User: The target is a DUF1737 domain-containing protein from Verrucomicrobiae.

Target sequence: MGKRTQTFHPGFTMSDRIKDYKLIQRYQVEDLEKDVKEHIRAGYELLGAPHLTTDQEKILYTQPMILRGNF

Starting binder: SLPYILVEQQIEALPALNRIVVEEGIPKEAMFPVYRDALRSYGISEGKIDEVMAEVEPLMEQGRADEGHEIIRRAMIEQVDIELAAAALQ

Reply: All structures and binding effects here come from a prediction model, not from laboratory measurement.

User: Suppose the binder gets A16P and L17A. Is that an upgrade?

Reply: No, a large predicted downgrade, with no reliable binding pose. In the starting design, A16 on the first helix touches the target's E33, and L17 packs against its V36, L46 and P50. Proline probably disrupts the helix, while alanine shortens a hydrophobic contact. Neither replacement is kept.

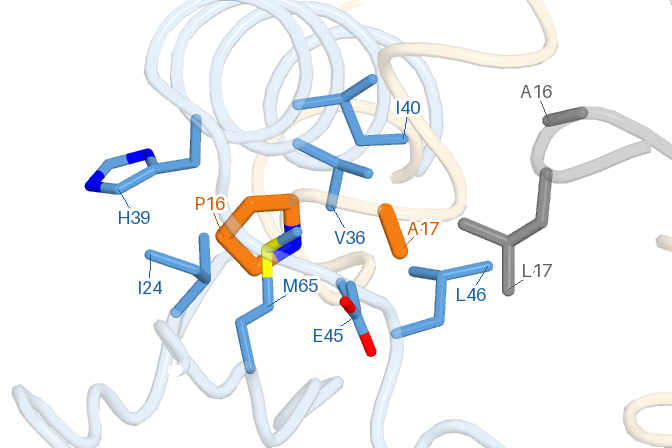
A16P and L17A overlaid on the earlier pose near target V36, I40 and L46, with old side chains gray, new ones orange and target residues blue. Dashes in these pictures mark polar contacts in a single prediction; only those that persist from model to model count as bonds in the text.

User: Might a V21F and I26L mutant bind more poorly?

Reply: No, it should bind better, and it becomes the best design so far. V21 only grazes the target's L46, whereas F21 packs against both L46 and I40, plausibly covering more hydrophobic surface. Loop position 26 just brushes I40 either way, though its contribution can't be separated.

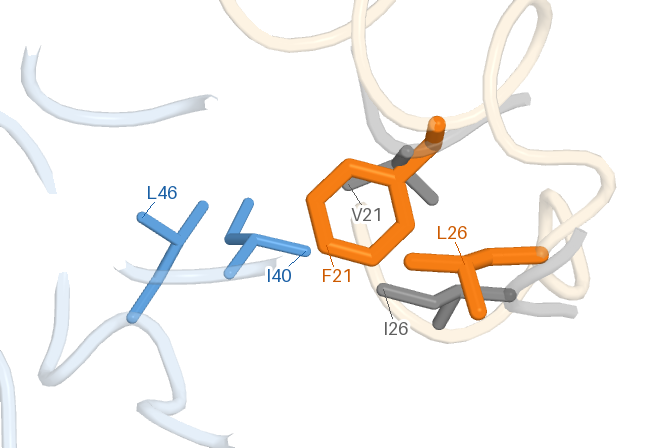
V21F and I26L beside target I40 and L46.

User: Are Q10H and R19L bad news for binding?

Reply: Yes, the prediction is far worse, without a trustworthy pose, so both are dropped. Q10 hydrogen-bonds to the backbone of target P50 and touches L52. R19 forms a salt bridge with target E33, which leucine cannot do. Either replacement could be responsible.

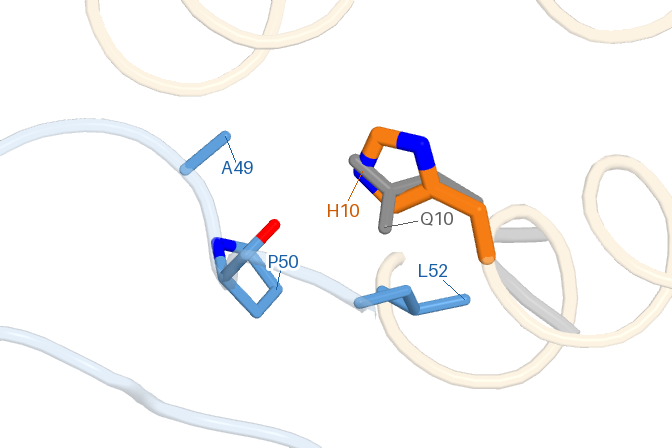
Q10H overlaid on the earlier pose near target A49, P50 and L52.

User: With R19I and A38L, how does the binder fare against the best design so far?

Reply: It is predicted to fare far worse, so neither stays. The model cannot place it confidently. Again the charge that pairs with target E33 is removed. On the second helix, A38 lightly touches target A49, and leucine may be too bulky there.

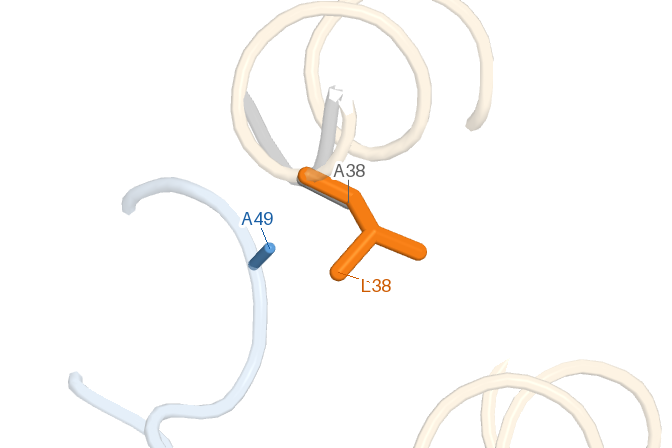
A38L overlaid on the earlier pose near target A49.

User: Rate Q10E with A16R as positive, negative or null for affinity.

Reply: Positive, the model predicts, making this the best design so far. R16 keeps alanine's contact with target E33, adds a salt bridge to it and reaches V29. E10 still touches target L52 but loses the hydrogen bond to P50. The added charge pair may explain the gain.

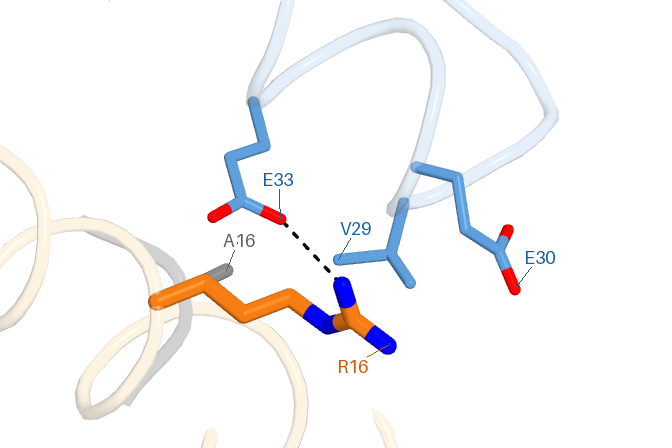
A16R beside target V29, E30 and E33.

User: Suppose E12W and I20H go in. Does binding improve?

Reply: No, a steep downgrade is expected, with no dependable pose, and both are discarded. I20 lies against the target's E33, V36, K37 and I40, a snug site that may not suit a polar ring. E12 only skims target V29 and Y61, where tryptophan adds considerable bulk.

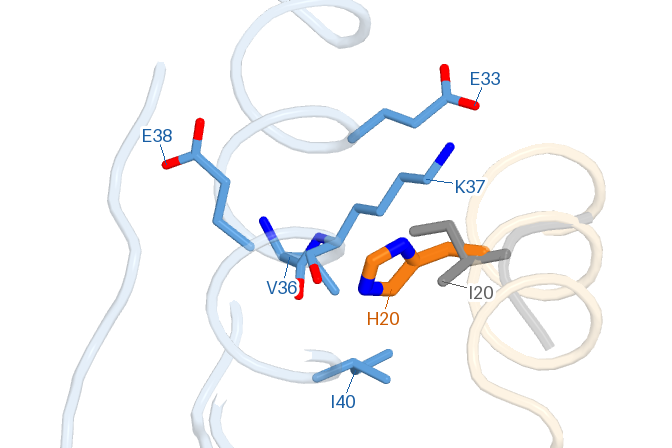
I20H overlaid on the earlier pose near target E33, V36, K37 and I40.

User: Might L2A with L14H weaken binding?

Reply: Yes, much poorer binding is expected, so neither is kept. No convincing pose emerges. L2 rests on target T54 and L14 grazes P50. Such modest contacts don't readily explain so large a loss, though the binder's own packing might suffer.

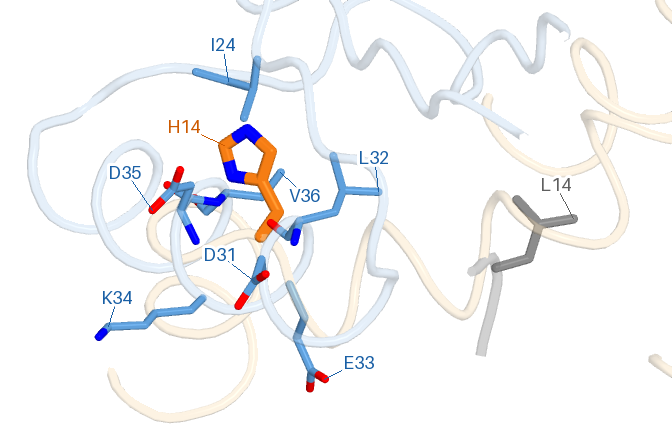
L14H overlaid on the earlier pose, with target L32, E33 and V36 among the residues drawn.

User: Do V34H and D37W spell trouble?

Reply: Yes, the prediction is far worse, with an uncertain pose, and both are left out. On the second helix, V34 packs against the target's L46, G48 and A49, while D37 touches the latter two and hydrogen-bonds to the A49 backbone. Large rings probably fit poorly so close to this loop.

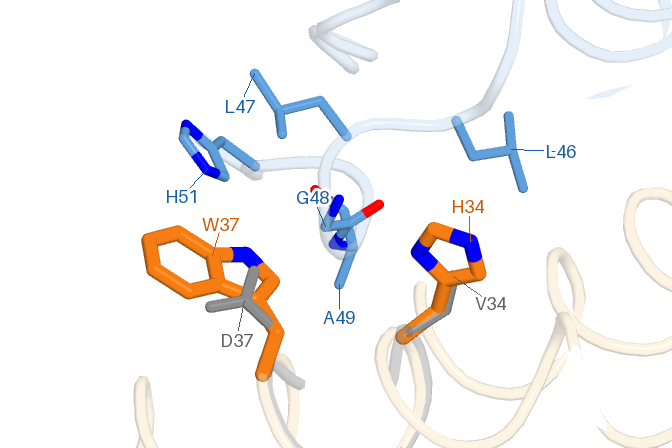
V34H and D37W overlaid on the earlier pose near target L46, G48 and A49.

User: How would a binder carrying A13V and P15R compare?

Reply: It is predicted to bind better and becomes the best design so far. A13 touches only target Y61, while V13 also reaches L32 and P50, apparently filling a hydrophobic pocket. The binder's E10 and L14 now pack against P50 too, although Q9 loses some contact with Y61. Position 15 has no lasting target contact, but removing proline may steady the helix.

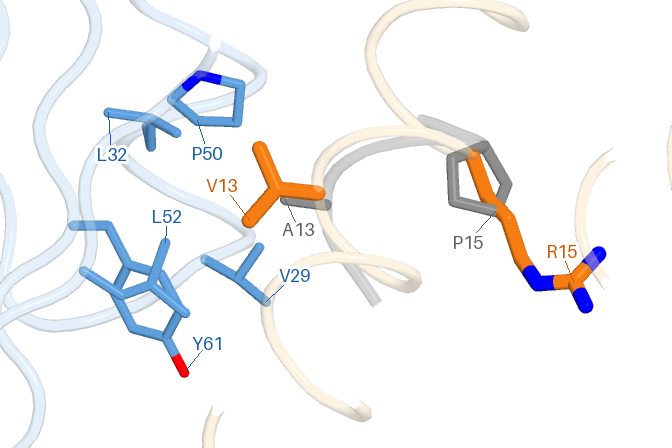
A13V and P15R, with target L32, P50 and Y61.

User: Is E10H with A30R positive, negative or null?

Reply: Null, by prediction, so neither is adopted. H10 trades packing on target P50 for a hydrogen bond to its backbone and still touches L52. Position 30 makes no steady contact either way. Histidine's acceptability here casts suspicion on R19L in the earlier Q10H mutant.

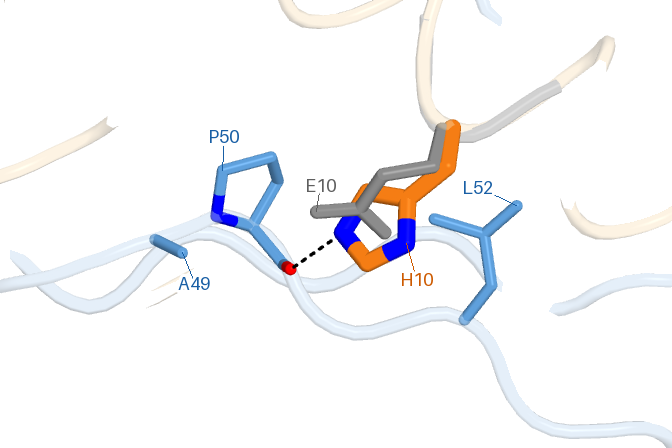
E10H beside target A49, P50 and L52.

User: Suppose the replacements are L2I and L17N. Is that a step up?

Reply: No, the model calls it a wash, and the best design so far stands. I2 loosens its contact with target T54. N17 gives up target V36 and P50 but keeps L46 and hydrogen-bonds to Q63, which may offset the lost packing.

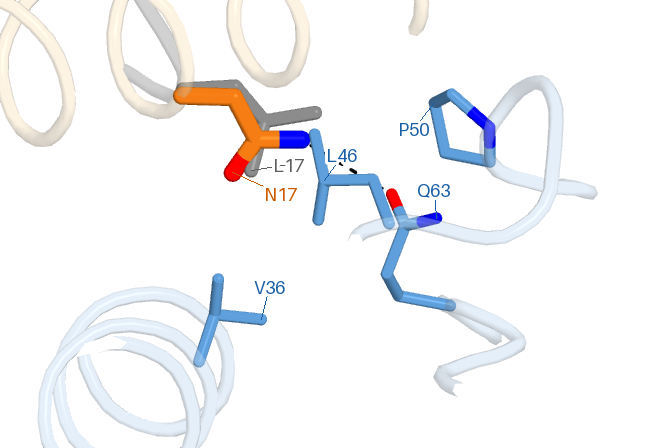
L17N beside target V36, L46, P50 and Q63.

User: Might an I5L and R16Y mutant bind less well?

Reply: Yes, poorer binding is expected, so both are dropped. L5 packs against target I59, which I5 only brushes. Y16 still touches target V29 and E33 but cannot form the salt bridge. That loss or the ring's bulk could matter, as could L5.

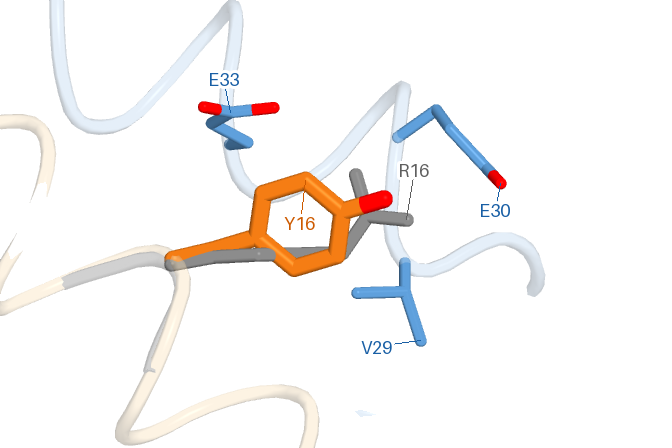
R16Y beside target V29, E30 and E33.

User: Is going back with E10Q and R16A bad news?

Reply: Neither good nor bad in the prediction, and E10 and R16 stay. Q10 regains its hydrogen bond to the target's P50 backbone. A16 touches target E33 without a salt bridge, and the binder's V13 picks up the contact with V29. That bridge therefore looks dispensable here, and its loss alone is unlikely to explain the Y16 result.

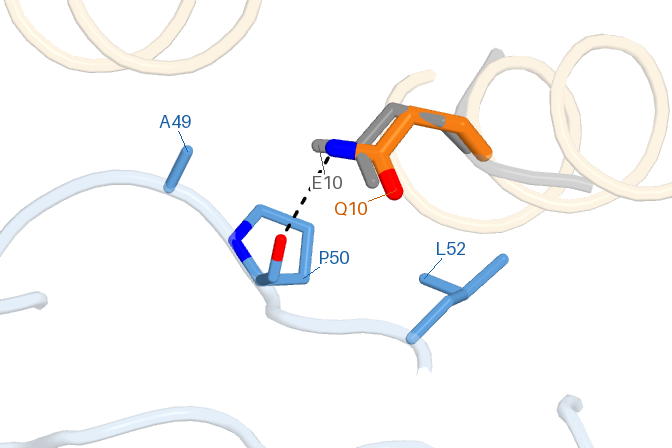
E10Q beside target A49, P50 and L52.

User: How does the binder fare with E10Q and V13F?

Reply: Worse than the best design so far, the model predicts, so neither carries forward. Q10 again bonds to target P50. F13 keeps target L32 and P50 and gains V29 and E33, but loses Y61. The binder's L17 and I20 both lose target V36, suggesting that the ring props the helix away.

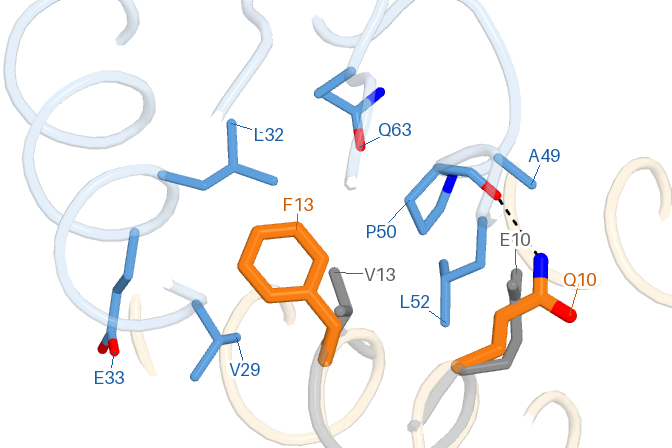
V13F and E10Q, with target V29, L32, E33, P50 and L52.

User: Rate L17H with V34I for affinity.

Reply: Null is the prediction, so neither is taken up. H17 keeps target V36 and L46, loses P50 and, like asparagine, hydrogen-bonds to Q63. I34 extends valine's contact from target L46 to G48 and A49, while the binder's F21 loses target I40. These trades may cancel.

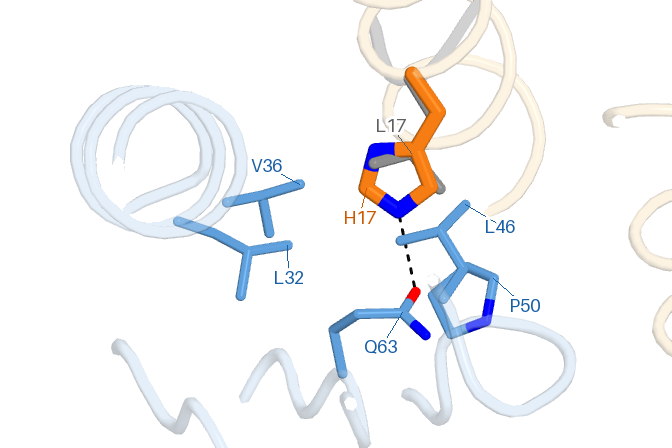
L17H beside target V36, L46, P50 and Q63.

User: Suppose Q9L and I20D are swapped in. Is that an upgrade?

Reply: No, a large predicted downgrade, and both are rejected. L9 keeps target I59 and gains L52 but forfeits the hydrogen bond to Y61. D20 forms a salt bridge with target K37, yet loses V36 and I40 and sits near negatively charged E33. Lost packing and repulsion plausibly outweigh the bridge.

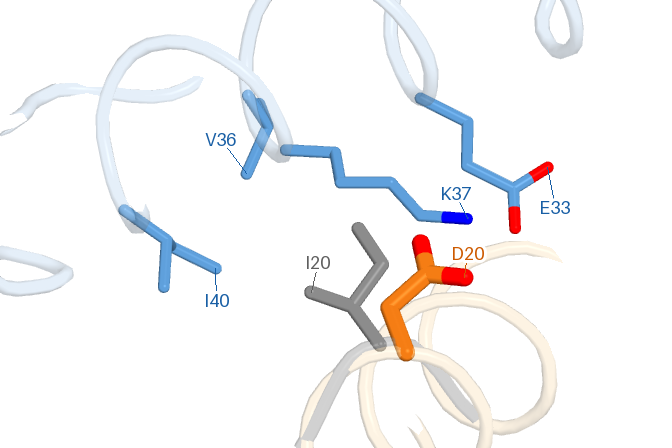
I20D beside target E33, V36, K37 and I40.

User: Which design is best overall, and what does this target want?

Reply: The best carries Q10E, A13V, P15R, A16R, V21F and I26L. It has a confidently modelled interface and is predicted to bind far better than the start.

Final sequence: SLPYILVEQEIEVLRRLNRIFVEEGLPKEAMFPVYRDALRSYGISEGKIDEVMAEVEPLMEQGRADEGHEIIRRAMIEQVDIELAAAALQ

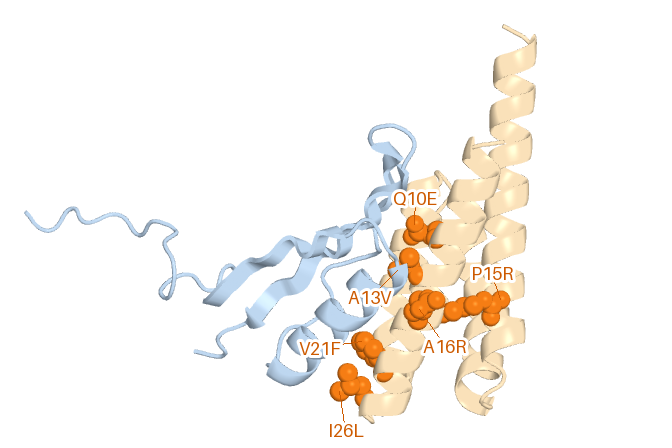
The final complex, with the target pale blue, the binder pale orange and replaced side chains as orange spheres.

The predictions favor a hydrophobic face on the binder's first helix: L6 against target L52 and I59, a compact V13 against L32, P50 and Y61, I20 against V36 and I40, and F21 against I40 and L46. Position 17 accepts leucine, or asparagine or histidine bonding to target Q63. Position 10 tolerates glutamate, glutamine or histidine.

Around that face, they favor keeping Q9 bonded to target Y61, and R19, E23 and E24 paired with target E33, K37 and R41 respectively. R16 adds an apparently optional bridge. On the second helix, valine or isoleucine at 34 and aspartate at 37 suit the target's loop around A49.

They disfavor proline or tyrosine at 16, phenylalanine at 13, polar residues at 20, losing the charge at 19, and bulky rings at 34 and 37. Because replacements come in pairs, each preference for a single position remains an inference.